A binder for this bacterial OsmC-like protein faces a chemically mixed surface, with nonpolar side chains lying among charged and polar ones across loops, helices and strands. Covering nonpolar groups frees ordered water, but covering a charge or a hydrogen-bonding group takes away water that something must replace. The problem is to choose side chains that suit each patch.

Target sequence: MADMRFRVKAHSENPTKTVVKARNFEIIIDEPQELGGTDSGANPVEYVLAAFAGCLNVMAHVIAKEMNFELRGVEIDLSGDLNPARLFGMSFEERAGYKQIQVRIKPDCDADADTLAKWVEAIESRCPVSDNLQHPTPVKIDLKK

Starting binder sequence: NNNNGFESEEEREERVRRQQRQLEKYHKLARRKLKAAGGDKKERKLIRFRIKRLTKYYKVRMHQ

Structure prediction before any mutation:
């Protein structure tokens, strides 16, 4: 097998609350009450950042091991900006998604600056979620009755 | 507790000013769209619905 397949299944619990199953795990996606949601979980664009954080952490530890330095942990802060006008149908001038995403990664280690620079470069180069965020990926949506 | 670890008080104030300007831009757009829709009641209702939801989103975000 050249490719691995990943799959999730989801259903609506209510207009803003989505229950997502990944293997034997459950993820709740919702909206805050102020925006008409039931506030049972982080919202969809926050989960994009959460998935990115998870991938960054895994890559951080894998690459540290390859480079033979001890990584005791990482702190990862992510943010991004988007314009909701397209989401709400008010304007189609700008894209709907994040215009940019900022990542700040703080390793707990004793590696020097040159090692950490190579480490960061390798993390970004090899992270699947970073790749999906930075490059177009074909998406096909089929309606099923 | 601080929900925006990357944002200082000054950065927050500038963000709110940007969001206010952007919201005003969309209210102007909504007024132009309403004028262009004329007597089309269905189109006007849709425009009002969209600007109302966008406005609520901006107001929630400006208070964070």
């Amino acid at each position: 097998m050249a490719d691995m397949r990943f799959r999730v299944k989801a259903h609506s619990e209510n207009p803003t609350k989505t229950v997502v199953k990944a293997r034997n795990f459950e993820i709740i996606i919702d909206e805050p009450q102020e925006l008409g949601g039931t506030d049972s979980g982080a919202n969809p664009v926050e989960y994009v950042l959460a998935a990115f954080a998870g991938c960054l952490n895994v890559m951080a530890h894998v690459i540290a091991k390859e480079m033979n330095f001890e990584l005791r942990g990482v702190e990862i802060d992510l943010s991004g900006d988007l314009n909701p006008a397209r989401l709400f149908g008010m304007s189609f001038e700008e894209r709907a998604g994040y215009k940019q995403i900022q990542v700040r990664i703080k390793p707990d280690c004793d590696a020097d600056a040159d090692t950490l620079a190579k480490w960061v470069e390798a993390i970004e180069s090899r992270c699947p979620v970073s790749d999906n965020l930075q490059h177009p990926t074909p998406v096909k949506i089929d309606l099923k009755k | 507790n601080n929900n925006n670890g990357f944002e200082s008080e000054e950065e927050r104030e500038e963000r709110v000013r940007r969001q206010q300007r952007q919201l005003e831009k969309y209210h102007k757009l909504a007024r132009r769209k309403l004028k262009a829709a004329g007597g089309d009641k269905k189109e006007r209702k849709l425009i009002r619905f969209r600007i109302k939801r966008l406005t609520k989103y901006y107001k929630v975000r400006m208070h964070q």

The binder is a 64-residue miniprotein with an N-terminal loop and two helices. All structures and changes in binding here come from computation, and none has been measured. Every mutation is made in the binder, and each variant is compared with the current lead, initially the starting design.

Should Arg61→Tyr be a priority when choosing which binders to make?

Result: Yes, predicted binding rises greatly. Arg61, in the binder's second helix, has no lasting contact with the target. Tyrosine lies against the target's Pro32 and Leu35 and hydrogen-bonds to its Asn43. A ring that covers nonpolar loop residues while offering a hydroxyl to an amide probably suits this spot better than a flexible, charged chain.

Elsewhere, the backbone of binder Gly5 gains a hydrogen bond to target Arg104, and binder Phe6 and Tyr57 reach target Val103 and Leu87, respectively. Binder Lys56 loses its hydrogen bond to the backbone of target Glu34. This variant becomes the current lead.

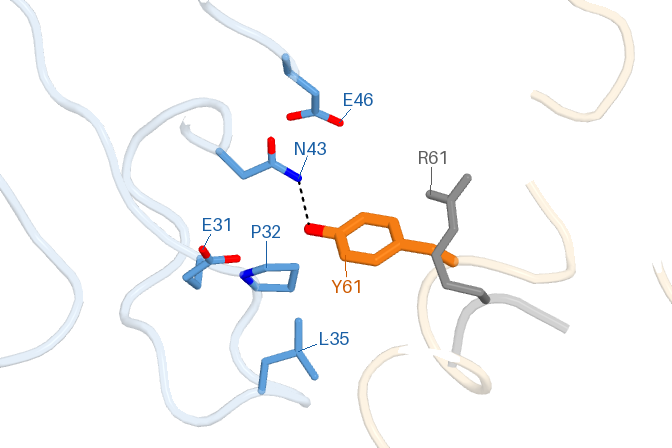
Arg61→Tyr near target Glu31, Pro32, Leu35, Asn43 and Glu46, with the old side chain gray, the new one orange and target residues blue. Here and below, any dashes link polar atoms that lie close in one sampled model; only those that persist from model to model count as bonds in the text.

Assume Phe6→Arg and Ala30→Leu are introduced together. Is binding predicted to drop?

Result: Yes, it is predicted to drop sharply. Phe6, in the binder's loop, spreads over the target's strand residues Asp77, Leu78, Ser79, Gln102, Val103 and Arg104. Arginine only grazes Asp77, and the neighbouring Gly5 loses its hydrogen bond. In the first helix, Ala30 sits against target Met90, which the larger leucine merely brushes. Losing the ring's broad coverage is a plausible cause, but either mutation could contribute. Neither is kept.

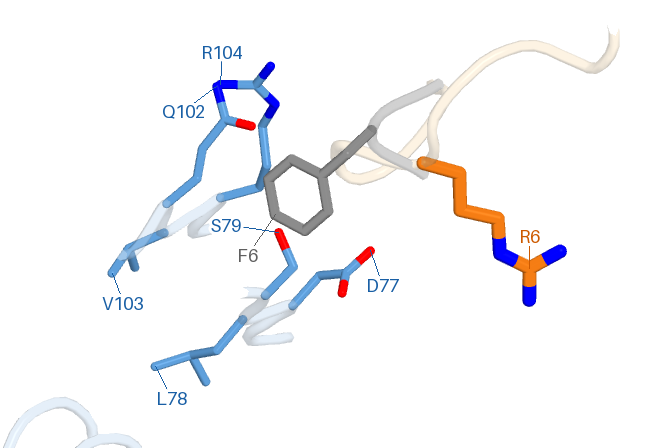
Phe6→Arg beside target Asp77, Leu78, Ser79, Gln102, Val103 and Arg104.

Would you expect Gly5→Pro with Arg53→Met to destabilise the complex?

Result: No, the complex is predicted to be more stable. Gly5 offers target Arg104 a backbone hydrogen bond, whereas proline rests against both Arg104 and Asp77. Proline also restricts the backbone, which may steady the loop carrying Phe6. In the second helix, Met53 meets target Phe88 just as Arg53 does, but without bringing a charge to the ring. The credit cannot be divided between the mutations, and both join Tyr61 in the current lead.

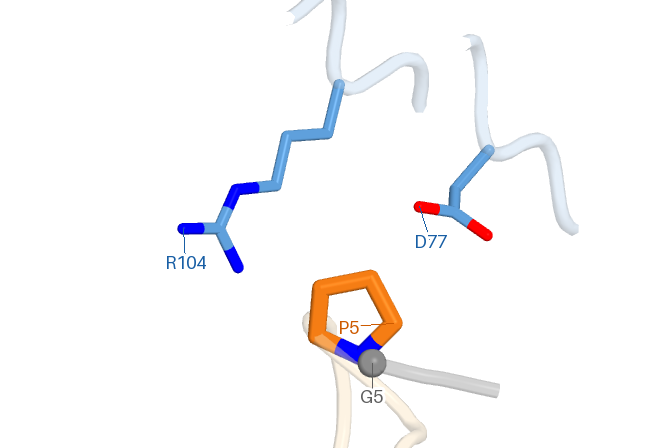
Gly5→Pro beside target Asp77 and Arg104.

Is the variant with Phe6→Glu and Leu54→Val predicted to bind better, worse or the same?

Result: Worse. Of the target residues that Phe6 covers, glutamate retains only Arg104, and binder Pro5 loses its contacts too. Leu54, in the second helix, nestles among target Pro84, Ala85, Phe88 and Met90, while the shorter valine reaches only Phe88 and Met90. Binder Arg50 moves its hydrogen bond from the backbone of target Gly89 to that of Phe88. Both mutations reduce coverage, so both may matter, and neither is carried forward.

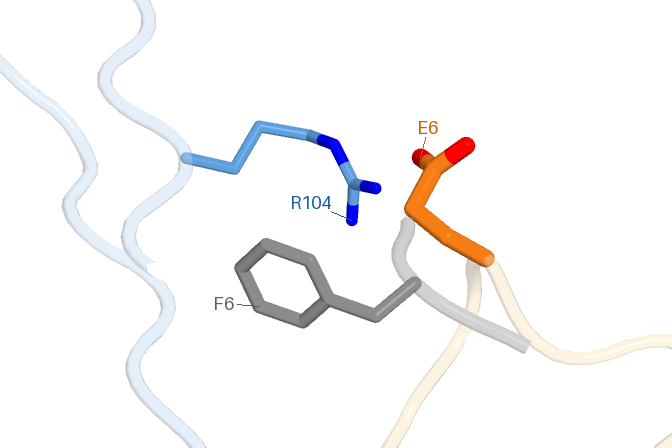
Phe6→Glu near target Arg104, with the old binder overlaid on the new pose.

After Glu13→Gln, does predicted binding go down?

Result: No, it stays about level. Position 13, in the first helix, has no steady partner on the target as either acid or amide, so removing the charge probably has little to disturb. Glu13 stays.

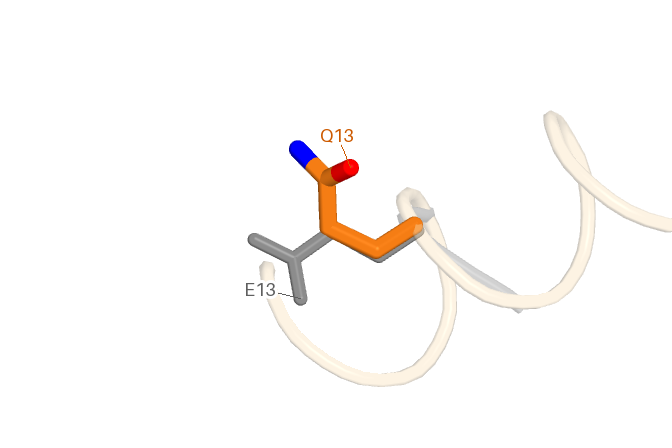
Glu13→Gln, with no target residue near enough to draw.

Would Gln19→Leu with Lys33→Gln strengthen the binder's modelled grip?

Result: No, predicted binding stays roughly where it is. Both positions lie in the first helix, and position 19 stays clear of the target with either side chain. Lys33 leans on target Met90, a contact that glutamine almost gives up, and binder Arg50 loses its hydrogen bond to target Gly89. The current lead is unchanged.

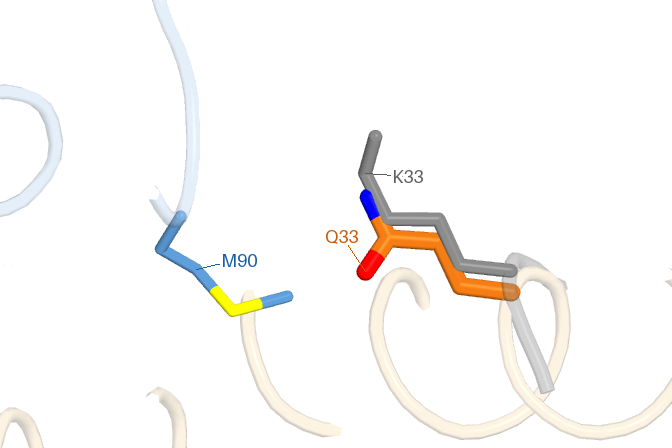
Lys33→Gln next to target Met90.

Does Lys33→Gln on its own deserve priority?

Result: There is no particular reason to favor it, as predicted binding is essentially unchanged. Again the contact with target Met90 fades and binder Arg50 loses its bond to target Gly89. With the mutation isolated, both interactions look dispensable, perhaps because other binder residues still surround Met90. The current lead keeps Lys33.

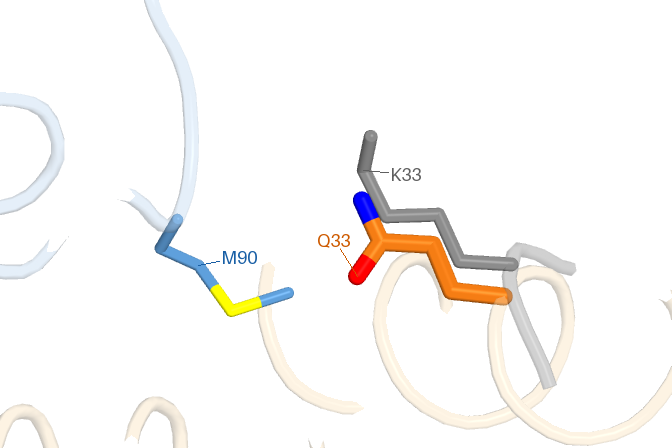
Lys33→Gln, as a single mutation, beside target Met90.

Suppose Gln20→Glu and Lys42→Ala are introduced. Is binding predicted to fall?

Result: No, it is predicted to hold about steady. Position 20 in the first helix and position 42 in the second make no lasting target contact before or after. Together the mutations make the binder more negative, apparently to little effect. They are set aside.

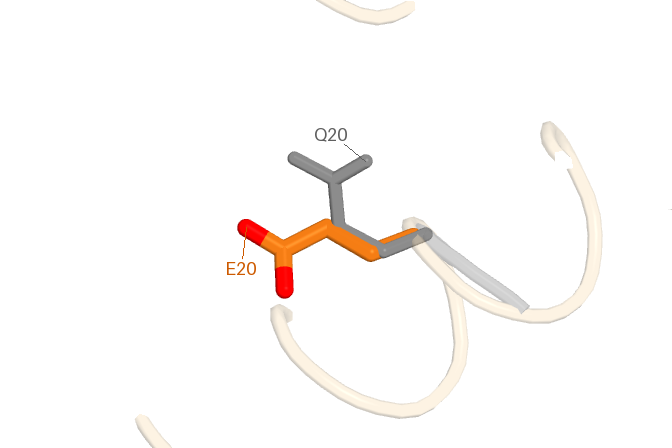
Gln20→Glu, with no target residue within drawing distance.

Would you expect Glu14→Ala to destabilise the complex?

Result: No, its stability likely stays about the same. Alanine is a good helix former, but neither it nor glutamate engages the target from this part of the first helix. The mutation is not adopted.

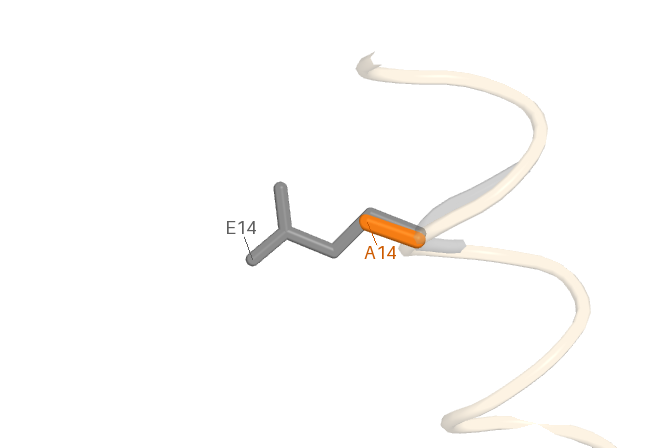
Glu14→Ala, with no target residue close enough to show.

How does the variant with Lys33→Gln and Lys52→Arg compare with the current lead?

Result: Predicted binding is about the same. Gln33 once more only skims target Met90, and the bond from binder Arg50 to target Gly89 disappears. Position 52, in the second helix, trades one positive side chain for another without finding a target partner. Neither mutation is kept.

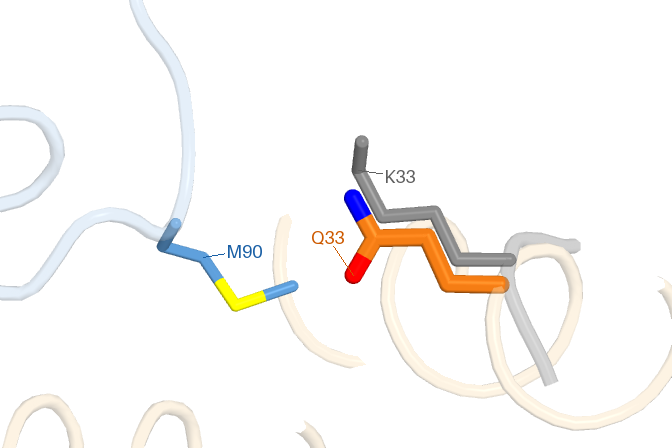
Lys33→Gln alongside target Met90.

With Lys28→Ala in place, does predicted binding go down?

Result: No, it remains about level. Although position 28 adjoins binder Leu29, which touches target Met90, it has no steady contact of its own as lysine or alanine. Neighbours in a helix point about 100 degrees apart, so they can have very different roles. Lys28 stays.

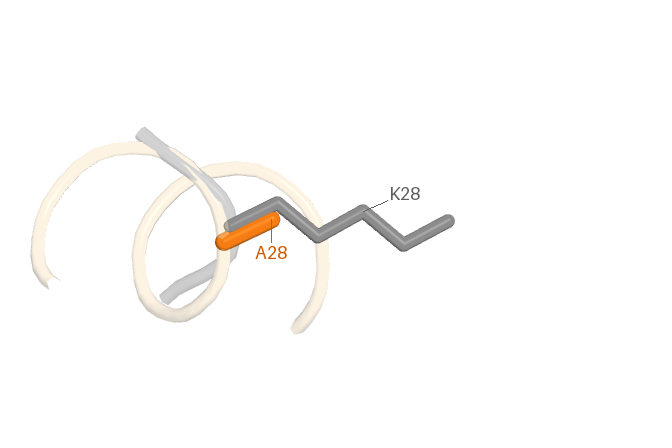
Lys28→Ala, with no target residue near enough to appear.

Would Leu54→Glu with Tyr61→His tighten the modelled grip?

Result: No, the predicted grip is much weaker. Glu54 keeps contact with target Ala85 and Phe88 but loses Pro84 and Met90, and a carboxylate is probably costly to shield from water in this nonpolar patch. His61, shorter than tyrosine, loses target Pro32 and the hydrogen bond to Asn43, only brushing that residue and Leu35. Binder Tyr26 also leaves target Ser91, while binder Arg50 gains a bond to the backbone of target Phe88. The two mutations cannot be judged separately, and both are dropped.

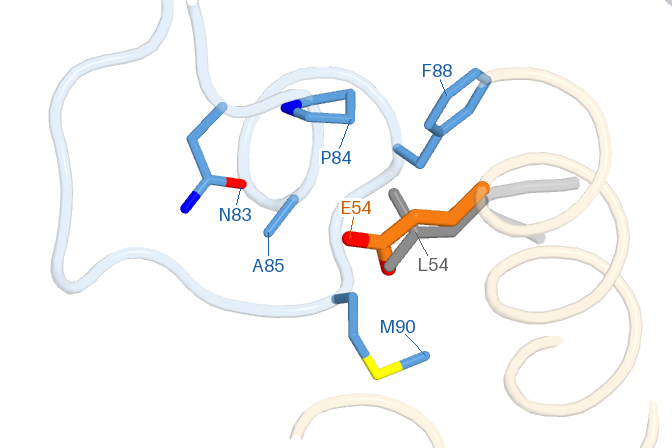
Leu54→Glu among target Asn83, Pro84, Ala85, Phe88 and Met90.

Should the variant with Phe6→Trp and Ala30→Gln be made first?

Result: No, predicted binding falls steeply. Tryptophan hydrogen-bonds to target Asp77, bonds through its backbone to Arg104 and reaches Lys106, but abandons Leu78, Ser79, Gln102 and Val103. The bulkier ring may not settle where phenylalanine does. Gln30 scarcely meets target Met90, and binder Pro5 and Tyr26 lose target Arg104 and Ser91, respectively. Either mutation may be responsible, and the new hydrogen bonds, including one from binder Arg50 to target Phe88, do not compensate. The current lead stands.

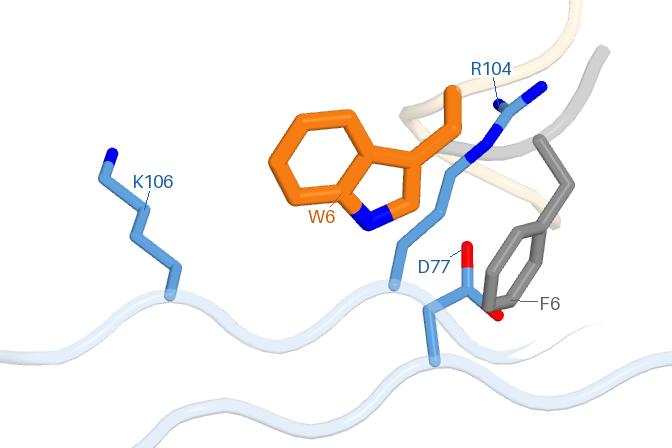
Phe6→Trp near target Asp77, Arg104 and Lys106, with the old binder superimposed on the new pose.

Assume Pro5→Lys and Tyr61→Asn are introduced. Is binding predicted to drop?

Result: Yes, a large drop is predicted. Lys5 gives up proline's contacts with target Asp77 and Arg104. Asn61 can form hydrogen bonds but seems too short to reach, losing target Pro32, Leu35 and Asn43 altogether. Binder Tyr26 and Ile51 also come away from target Met90. Given the gain from tyrosine alone, its removal probably explains part of the drop. Neither mutation is retained.

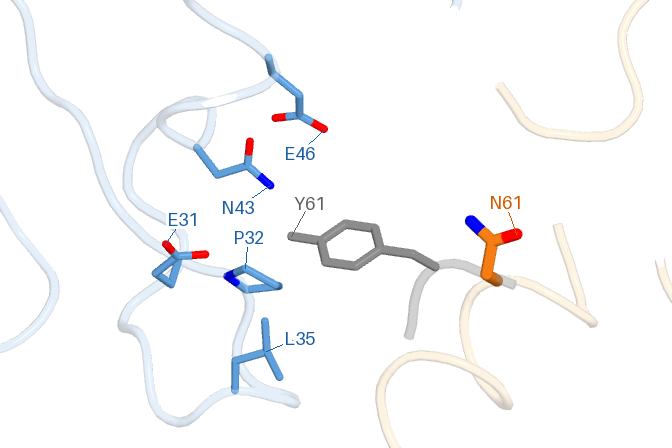
Tyr61→Asn near target Glu31, Pro32, Leu35, Asn43 and Glu46.

Would you expect Phe49→His to make the complex less stable?

Result: No, predicted stability hardly changes. Phe49, in the second helix, has no steady target contact, and neither does the more polar histidine. An aromatic ring seems to offer little where there is no target surface to cover. The current lead keeps Phe49.

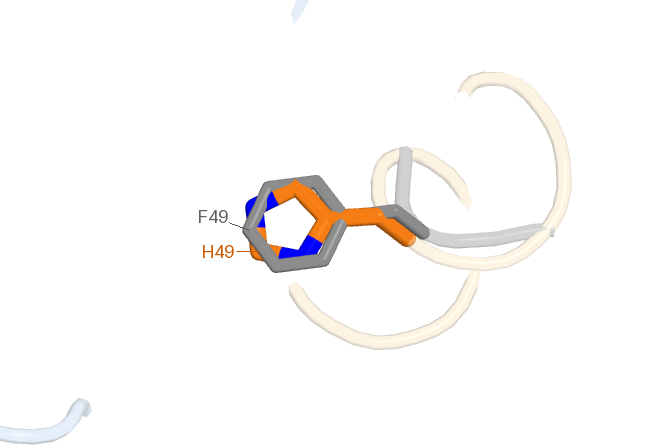
Phe49→His, with no target residue close enough to draw.

Is Leu54→Met predicted to bind better, worse or the same as the current lead?

Result: About the same. Methionine keeps leucine's contacts with target Ala85, Phe88 and Met90, though not Pro84. Binder Tyr26 slips off target Met90 and Ser91, while binder Arg50 gains a hydrogen bond to the backbone of target Phe88. A nonpolar chain of similar bulk appears to be an adequate substitute, but with no clear gain, Leu54 stays.

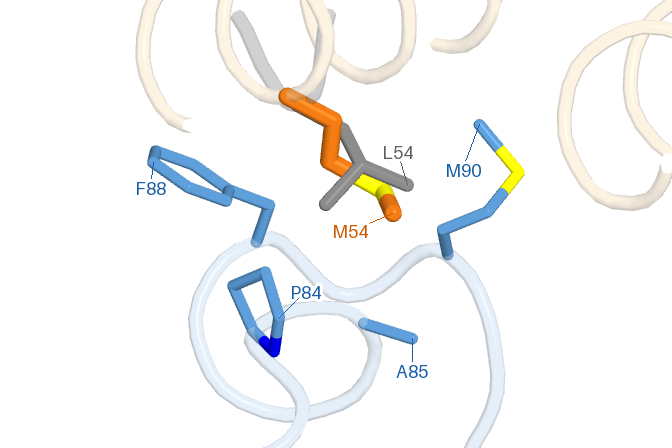
Leu54→Met among target Pro84, Ala85, Phe88 and Met90.

After Tyr26→Glu and Leu29→Phe, does predicted binding go down?

Result: Yes, and by a wide margin. Tyr26, in the first helix, hydrogen-bonds to target Asn83 and lies across Ala85, Met90 and Ser91. Glutamate loses the bond and only grazes Ala85 and Met90. Phe29 fails to keep leucine's contact with Met90, and binder Ala30 and Lys33 lose it as well, although binder Arg50 now touches it. The first helix seems to lose its seat, through either mutation or both. The variant is set aside.

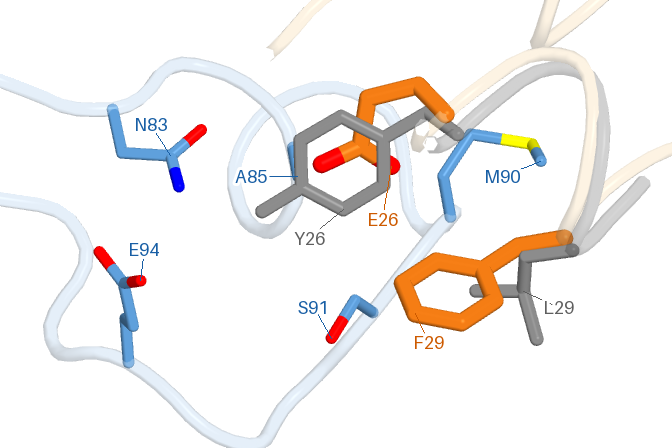
Tyr26→Glu and Leu29→Phe near target Asn83, Ala85, Met90, Ser91 and Glu94.

The best design overall carries Gly5→Pro, Arg53→Met and Arg61→Tyr. It is predicted to bind far better than the starting design, and its interface is modelled with confidence.

Final binder sequence: NNNNPFESEEEREERVRRQQRQLEKYHKLARRKLKAAGGDKKERKLIRFRIKMLTKYYKVYMHQ

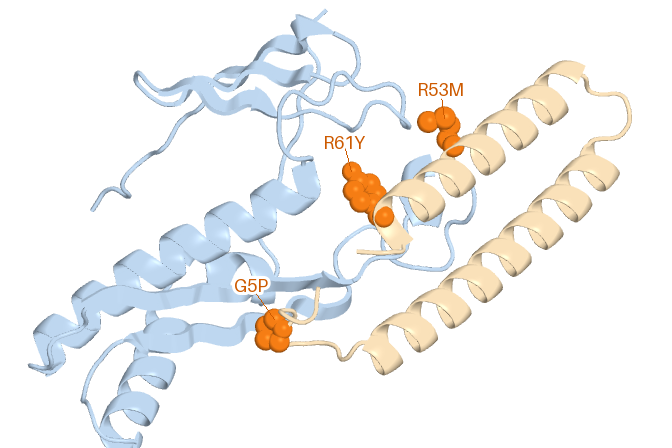
The final complex, with the target pale blue, the binder pale orange and side chains that differ from the start shown as orange spheres.

The predictions favor a binder that covers three patches of this target. At the target's Pro32, Leu35 and Asn43, they favor tyrosine at binder position 61, combining a ring with a hydroxyl that reaches the amide. This is the only gain traced to a single mutation. On the target's strands around Asp77 and Arg104, they favor Phe6, preceded by Pro5.

Around the target's Pro84, Ala85, Phe88 and Met90, they favor mostly nonpolar side chains: leucine or methionine at binder position 54, supported by Ile51, Met53, Tyr57 and Tyr58. From the binder's first helix, Leu29 and the small Ala30 meet the same patch, while Tyr26 adds a hydrogen bond to target Asn83.

The predictions argue against charged or bulkier residues at binder position 6, larger ones at 29 or 30, lysine at 5, glutamate at 26 or 54, valine at 54 and shorter polar residues at 61, though each of these appears only alongside another mutation. Glutamine at 33 and the changes tried away from the interface leave predicted binding about where it is.